Student: The target is a Type IV secretion protein Rhs from Bacteroidota, possibly just one domain: MKYLPPIIIFLLLSSANLLAQKKKEVKQHKIKSSYTTVTENGKTINEDKSVFDAKGNEIEKTNYNKEGVLTSVVKFKYNGEGDAVEELEYDAKNSLKEKRVMKYNGLGEKTEELVYDKDDKLLKKHSYTYDGKGLKTERKTVDASGKIISVKKYGYEFK

The starting design is a 91-residue minibinder: MSKEEILALIKLTIKEIIRNMRELRKALRRWVASSGLGEGYGDDDDDDRYSDEDRGEDPKENYERKEKEYNENIKILYEILFELIKLLLAL

Modelled complex:
């Protein structure tokens, strides 16, 4: 490209500006909550409800059974890249059931997931590896002492 | 261009390459998870969440659209990065 600096600046500014504008538009729509419903036999009930932060990340999800009764509430925290780094699951009585802490590599692929019980005791840790396309290749699971309790291998066949 | 300006553009270009790579990899994982193409996918491993902008789109069509778009972007961004490095080395 003979006119590299002007063309590069234009292409980079156009691409980055468009993407930043798209993220800004999602935030400007200010979707603070959403819900789904299902209608069956003439009766309409809630299926789930979501709450979002100012960045458009889902920070809370409420799940209902087919009778419209609340079954769980999940709360999320995020890093600066928008990856979920913490999940808190509560039962219908608002009691904590489980905490998950997630870690990511620079490509946004989850490399570790730590699972804690209601008392903040570590139950297990998952570790993940990925291929060159970003598909999982292995999950290793260890208990709180670091003992390997499972190894899962992922295989793919594409046409 | 000054050295500082070239370095800033290199950093921006690398950031955009990484962003395109992240999104393409995420779209592939969503498609594989939704379709059962991968052995072992679809258990309790729920890390491939849709964004609001992708809700309702078929996961395969989403991946195929993003594959075409983001691979072309990455190709162009690598060409830009290479030219910026050549400019830096010419100082």
């Amino acid at each position: 490209m003979k006119y590299l600096p002007p063309i590069i600046i234009f292409l980079l500014l156009s691409s980055a500006n468009l993407l930043a504008q798209k993220k800004k538009e999602v935030k400007q729509h200010k979707i603070k909550s959403s819900y789904t419903t299902v209608t069956e036999n003439g009766k309409t009930i809630n299926e789930d409800k979501s709450v979002f932060d100012a960045k458009g990340n889902e920070i809370e999800k409420t799940n209902y059974n087919k009778e419209g009764v609340l079954t769980s509430v999940v709360k999320f925290k995020y890093n600066g890249e928008g990856d979920a780094v913490e999940e808190l699951e509560y039962d219908a009585k608002n009691s904590l059931k489980e905490k998950r802490v997630m870690k990511y590599n620079g490509l946004g692929e989850k490399t570790e997931e730590l699972v804690y019980d209601k008392d903040d005791k570590l139950l297990k840790k998952h570790s993940y590896t990925y291929d060159g396309k970003g598909l999982k290749t292995e999950r290793k699971t260890v208990d709180a002492s670091g003992k390997i309790i499972s190894v899962k291998k992922y295989g793919y066949e594409f046409k | 261009m000054s050295k500082e300006e070239i370095l800033a553009l290199i950093k921006l270009t690398i950031k955009e390459i990484i962003r395109n790579m992240r999104e393409l990899r995420k779209a592939l994982r969503r498609w594989v998870a939704s379709s059962g193409l991968g052995e072992g996918y679809g258990d309790d491993d729920d890390d491939d969440r849709y964004s609001d902008e992708d809700r309702g789109e078929d996961p395969k069509e989403n991946y195929e659209r993003k594959e075409k778009e983001y691979n072309e972007n990455i190709k162009i961004l690598y060409e830009i990065l290479f030219e910026l490095i050549k400019l830096l080395l010419a100082l």

How does it sit?

Tutor: Its first helix lies against the target's loops around Leu107 and Leu135. A long acidic loop crosses the target's strands, and the third helix meets the target's helix at Ile8 and Leu11. All structures and outcomes here come from computer prediction, not experiment. Each mutant is compared with the reference, the best design so far.

Student: What about lysine in place of Glu39 and alanine in place of Asp52? Glu39 makes a backbone hydrogen bond with the target's Gly155, and Asp52 grazes its Phe52 and Gly56.

Tutor: The pair is predicted to be harmless, and the reference stays. The binder shifts, and Lys39 has no lasting contact. Ala52 settles against the target's Ile31 and Phe52 and bonds to Gly56's backbone, perhaps offsetting that loss.

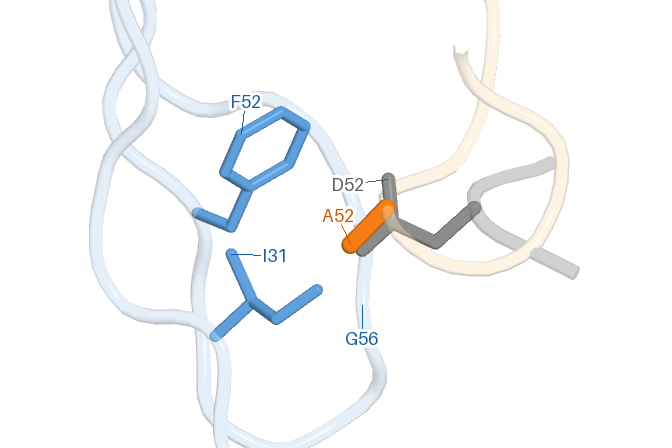
Alanine in place of Asp52 by the target's Ile31, Phe52 and Gly56, with the old side chain gray, the new orange and target residues blue. Dashes in these pictures mark polar contacts in a single prediction; the discussion ignores those that don't recur across predictions.

Student: And Ala52 with asparagine in place of Arg25? That arginine lies along the target's Leu107, Lys133 and Gly134, forms a salt bridge with Glu109 and hydrogen-bonds to Gly132's backbone.

Tutor: Computed binding goes down. Ala52 again bonds to the target's Gly56, but Asn25 reaches only Gly134. It probably lacks the length and charge needed here.

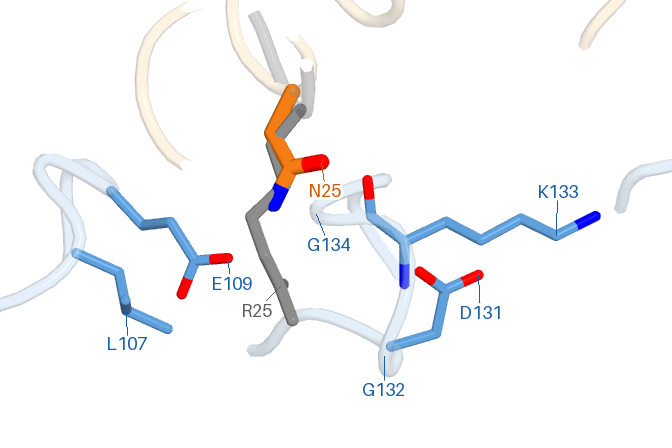
Asparagine in place of Arg25, near the target's Leu107, Glu109 and Gly134.

Student: Suppose Asn25 comes with tyrosine in place of Ile80, which rests on the target's Ile8 and Leu11?

Tutor: The predicted effect is strongly negative, with no reliable placement of the binder. Tyrosine's bulk may compound the loss of arginine, but there are no contacts to check.

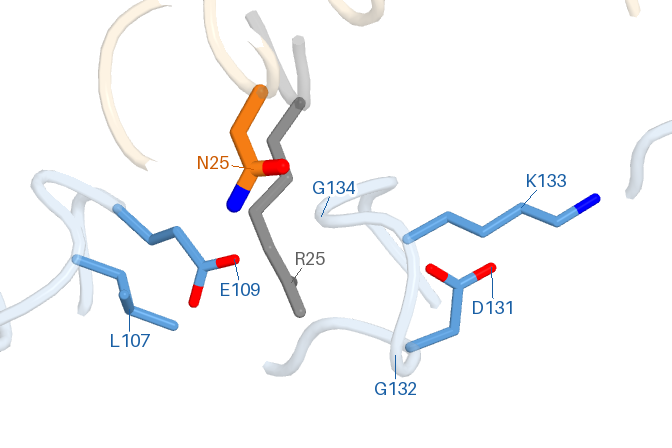
Asparagine in place of Arg25, with the target's Glu109, Gly132 and Lys133.

Student: What of methionine in place of Arg22 and alanine in place of Asp47? Arg22 pairs with the target's Asp83 and touches Leu107, while Asp47 brushes Lys136.

Tutor: Computed binding holds steady. In a shifted pose, Met22 keeps the Leu107 contact and Ala47's backbone bonds to the target's Lys110. The Asp83 salt bridge seems dispensable.

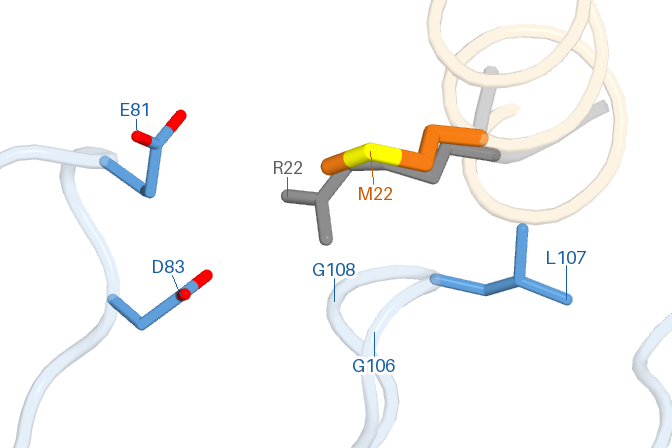
Methionine in place of Arg22, near the target's Asp83 and Leu107.

Student: How about aspartate in place of both Glu39 and Tyr41? Glu39 has its backbone bond, and Tyr41 lies against the target's Lys136, Tyr154 and Tyr156, hydrogen-bonding to Lys136 and Tyr156.

Tutor: The predicted effect is neutral. The binder moves, pairing Asp39 with the target's Lys152 and Asp41 with Arg139. Salt bridges may compensate for the lost ring.

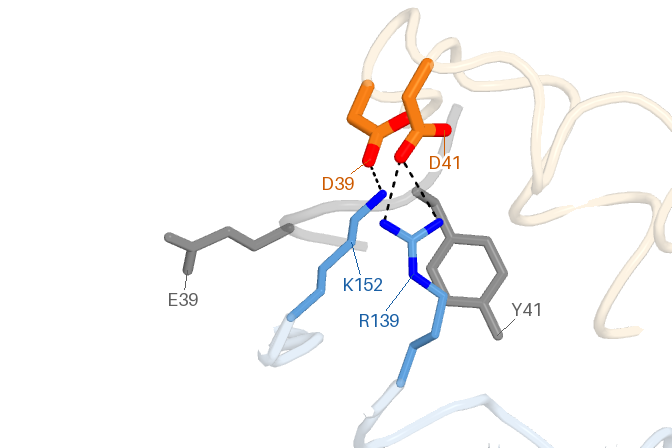
Aspartates in place of Glu39 and Tyr41 by the target's Arg139 and Lys152, with the old binder laid onto the new pose.

Student: And methionine in place of both Thr13, which skims the target's Leu12, and Ile80, on its Ile8 and Leu11?

Tutor: These are predicted to be harmless. Met13 finds no stable partner and Met80 keeps Leu11, so a flexible nonpolar chain apparently suffices at 80.

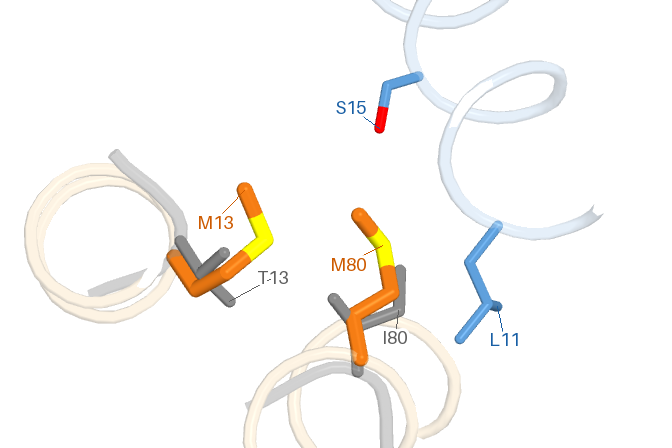
Methionines in place of Thr13 and Ile80 near the target's Leu11 and Ser15, with the old binder laid onto the new pose.

Student: What about alanine in place of Gly38, which grazes the target's Gly155 and Tyr156, with glutamate in place of Tyr41 and its ring contacts?

Tutor: The model finds this about as likely to bind. The pose shifts and Glu41 holds nothing consistently. Ala38 meets the target's Tyr156 and the binder's Trp31 reaches Phe158, possibly making up the difference.

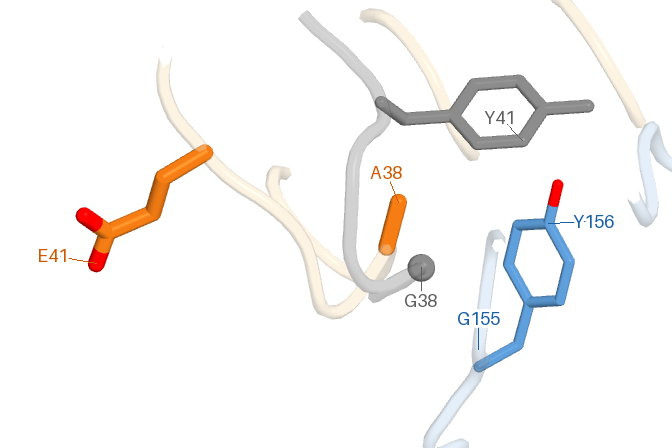
Alanine in place of Gly38 and glutamate in place of Tyr41 by the target's Gly155 and Tyr156, with the old binder laid onto the new pose.

Student: Take glutamate in place of Leu28 and valine in place of Leu84. Leu28 nestles against the target's Lys133 and Leu135, and Leu84 only brushes Leu4.

Tutor: That mutant is far less likely to bind, by the model, which cannot place it convincingly. Burying a charge beside Leu135 may be costly, though the changes aren't separated.

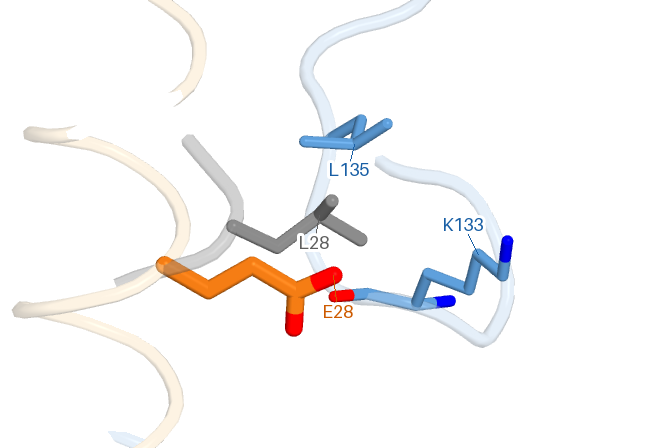
Glutamate in place of Leu28, with the target's Lys133 and Leu135.

Student: What if it is tyrosine in place of that Leu28, and also of Glu39, by the target's Gly155?

Tutor: Computed binding is essentially unchanged. Tyr28 keeps leucine's partners, suggesting room for a ring. Tyr39 retains the backbone bond and adds a hydrogen bond to the target's Glu157, while the binder's Arg49 loses Phe76 and Glu87.

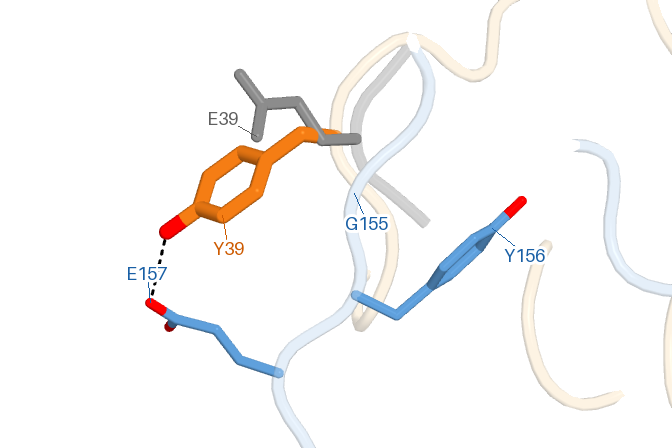
Tyrosine in place of Glu39, by the target's Gly155, Tyr156 and Glu157.

Student: And histidine in place of Arg29, with arginine in place of Tyr41, the ring by the target's Tyr156? Arg29 pairs with the target's Glu109, bonds to Gly134's backbone and touches Leu135.

Tutor: This is predicted to be very harmful, and no trustworthy pose emerges. Since position 41 has tolerated other changes, I suspect the shorter, mostly uncharged histidine.

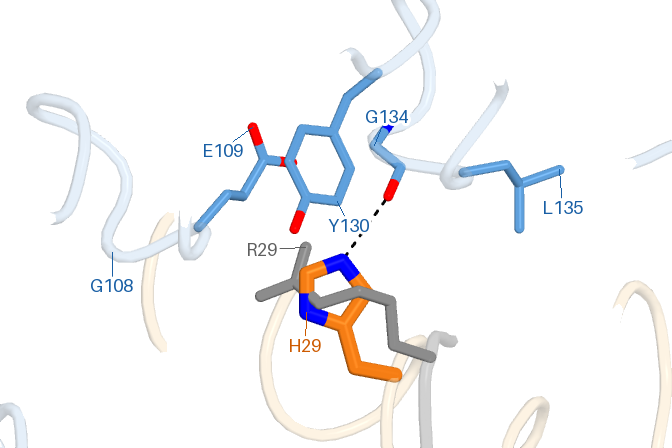
Histidine in place of Arg29, near the target's Glu109, Gly134 and Leu135.

Student: How about histidine in place of that same Tyr41, and serine in place of Leu84, at the edge of the target's Leu4?

Tutor: The predicted effect is negligible. Neither new residue keeps a regular contact, so both original side chains look optional.

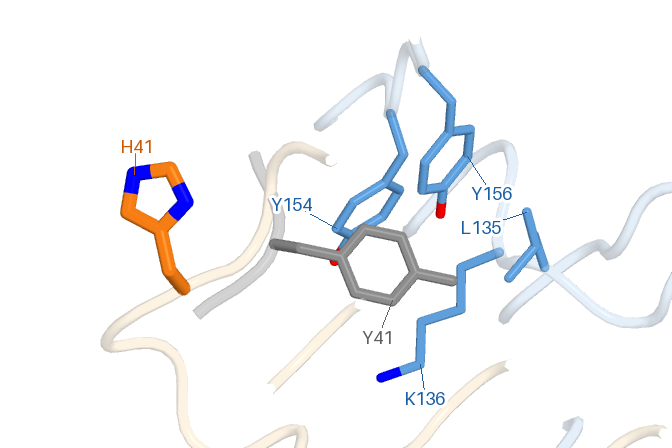
Histidine in place of Tyr41, near the target's Lys136, Tyr154 and Tyr156.

Student: And lysine in place of Tyr41, with alanine in place of Glu16, which has no regular partner?

Tutor: Computed binding stays level. The binder shifts, Ala16 grazes the target's Leu19, and Lys41 engages nothing steadily. Positive charge seems acceptable at 41, adding to the suspicion of His29.

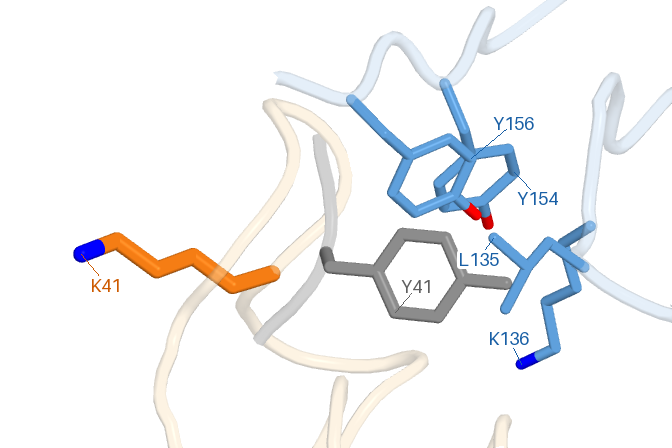
Lysine in place of Tyr41, near the target's Lys136, Tyr154 and Tyr156.

Student: What about arginine in place of Asp46 and proline in place of Arg49? Asp46 has no lasting contact, while Arg49 pairs with the target's Glu58 and Glu87 and touches Phe76.

Tutor: Computed binding goes up, and this becomes the reference. In a shifted pose, Arg46 forms salt bridges with the target's Glu87, Glu89 and Glu98, despite nearby Arg100. Pro49 sits on its Phe76, Tyr78 and Ala84. Each plausibly suits its patch, one acidic and one nonpolar, so the credit is joint.

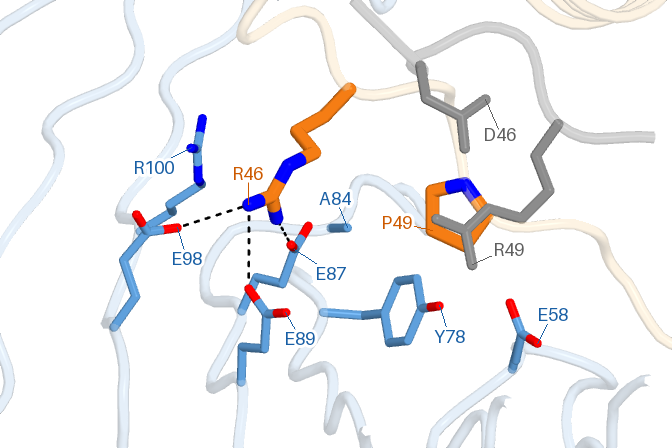
Arginine in place of Asp46 and proline in place of Arg49, with the target's Tyr78, Ala84, Glu87, Glu89 and Glu98.

Student: From there, what of proline in place of Arg22 and glutamate in place of Arg29? Arg22 now holds the target's Glu81, Asp83 and Leu107, and Arg29 bonds to its Gly108 and Gly134 backbones.

Tutor: The predicted effect is severely negative, leaving no dependable pose. Proline may break the helix, and glutamate can't donate those hydrogen bonds and may repel the target's Glu109. Either could be responsible.

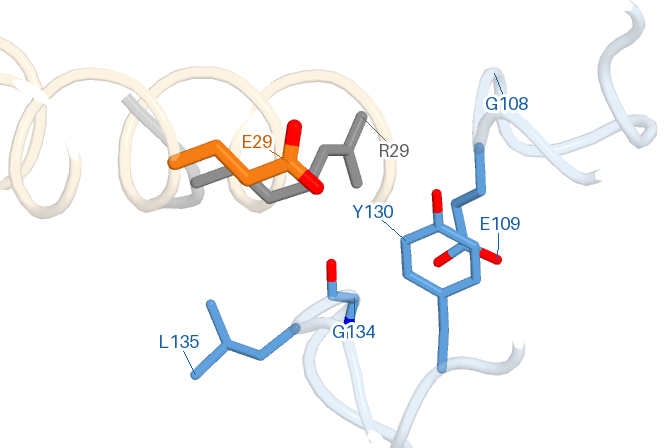
Glutamate in place of Arg29 near the target's Gly108, Glu109 and Gly134, with the mutant laid onto the reference pose.

Student: And threonine in place of Ser51, with alanine in place of Asp52? Ser51 brushes the target's Phe52 and Gly56. Asp52 now touches those plus Lys30 and Ile31, bonding to the Ile31 and Gly56 backbones.

Tutor: The pair is predicted to be helpful and joins the reference. Thr51 stays peripheral, while Ala52 keeps Ile31, Phe52 and Gly56. The binder's residues 37 and 39 gain backbone bonds to the target's Glu157 and Gly155. Alanine may suit its nonpolar neighbours, but it brought no gain in earlier pairings, so context or Thr51 may matter.

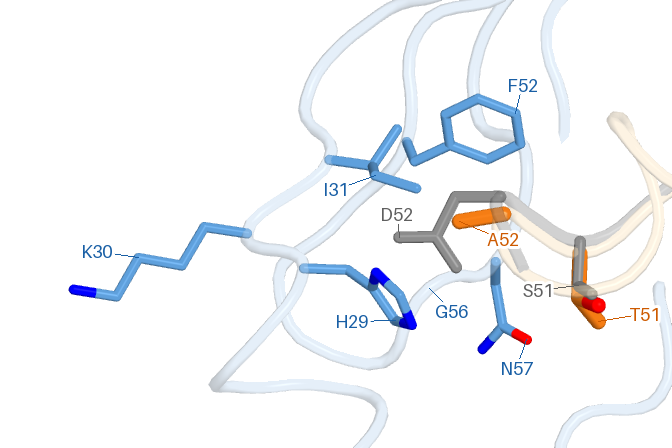
Threonine in place of Ser51 and alanine in place of Asp52, by the target's Ile31, Phe52, Gly56 and Asn57.

Student: Suppose we have serine in place of Asp45 and arginine in place of Pro49? Asp45 pairs with the target's Lys136, Arg139 and Lys152 and bonds to Tyr154. Pro49 covers Phe76, Tyr78 and Ala84.

Tutor: By the model, that is less likely to bind. Ser45 loses its partners, and Arg49 regains the target's Glu87 but gives up Tyr78 and Ala84. Lost charge pairing and lost packing could both contribute.

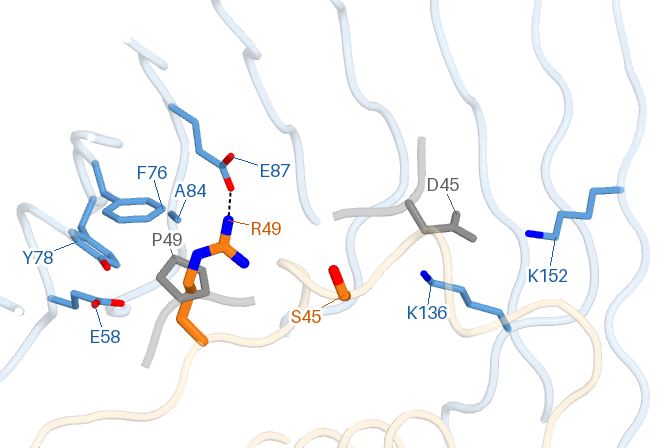
Serine in place of Asp45 and arginine in place of Pro49, with the target's Phe76, Glu87, Lys136 and Lys152.

Student: What about lysine in place of Glu39, bonded to the target's Gly155, and glutamine in place of the binder's Gly56, which has no steady partner?

Tutor: The predicted effect is positive, making this the reference. Lys39 keeps the same contacts, Gln56 reaches the target's Ile31, and the binder's Leu28 gains Phe158. Glutamine may also steady the second helix, and lysine may suit the target's nearby Glu157, but neither change is isolated.

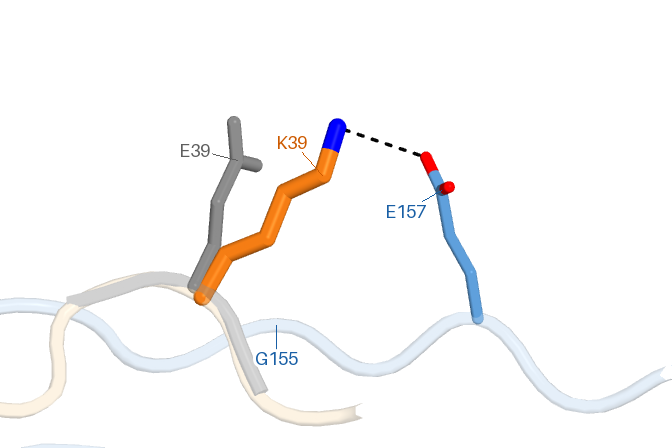
Lysine in place of Glu39, near the target's Gly155 and Glu157.

Student: And isoleucine in place of Thr13, now without a regular contact, with phenylalanine in place of Arg25, still holding the target's Glu109, Gly132 and their neighbours?

Tutor: That is predicted to be harmful. Ile13 finds no partner. Phe25 still lies on the target's Leu107, Lys133 and Gly134, but loses the salt bridge and hydrogen bond, and the helix lets go of Phe158. Packing alone seems insufficient at 25.

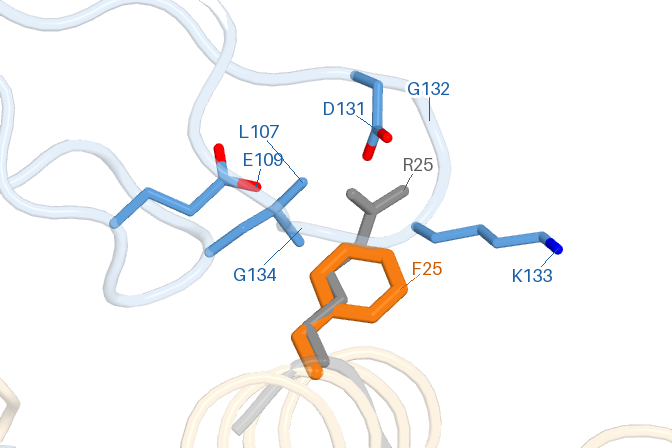
Phenylalanine in place of Arg25, near the target's Leu107, Glu109, Gly132 and Lys133.

Student: Which design comes out best?

Tutor: The one carrying Lys39, Arg46, Pro49, Thr51, Ala52 and Gln56. Its modelled interface is confident, and it is predicted to be far more likely to bind than the start.

Its sequence is: MSKEEILALIKLTIKEIIRNMRELRKALRRWVASSGLGKGYGDDDRDDPYTAEDRQEDPKENYERKEKEYNENIKILYEILFELIKLLLAL

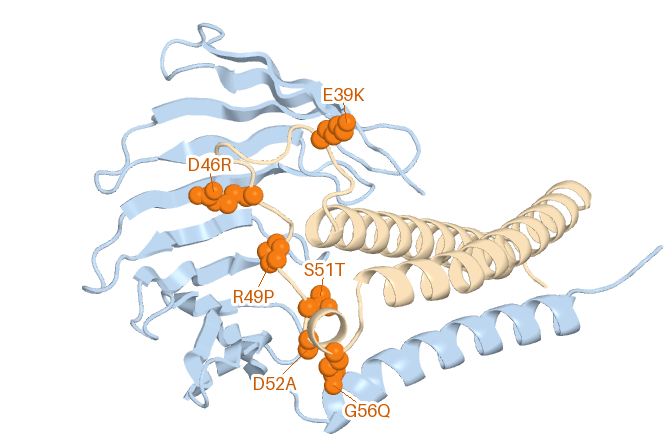
The final complex, with the target pale blue, the binder pale orange and side chains that differ from the start as orange spheres.

Student: So what does this target want from a binder?

Tutor: Judging from paired changes, the predictions favor arginines at binder positions 25 and 29, reaching the target's Glu109 and nearby loop backbone, and a large uncharged side chain at 28 against its Leu135. In the binder's loop, they favor aspartate at 45 for the target's Arg139 and Lys152, arginine at 46 for its glutamate cluster, and proline at 49 on Phe76. Alanine at 52 and glutamine at 56 suit the area around the target's Phe52 and Ile31, and isoleucine or methionine at 80 suits its Leu11. Positions 39 and 41 accept varied side chains.

The predictions argue against removing the positive charge at 25 or 29 or the negative charge at 45, putting an acid at 28 or proline in the first helix, and possibly a bulky ring at 80.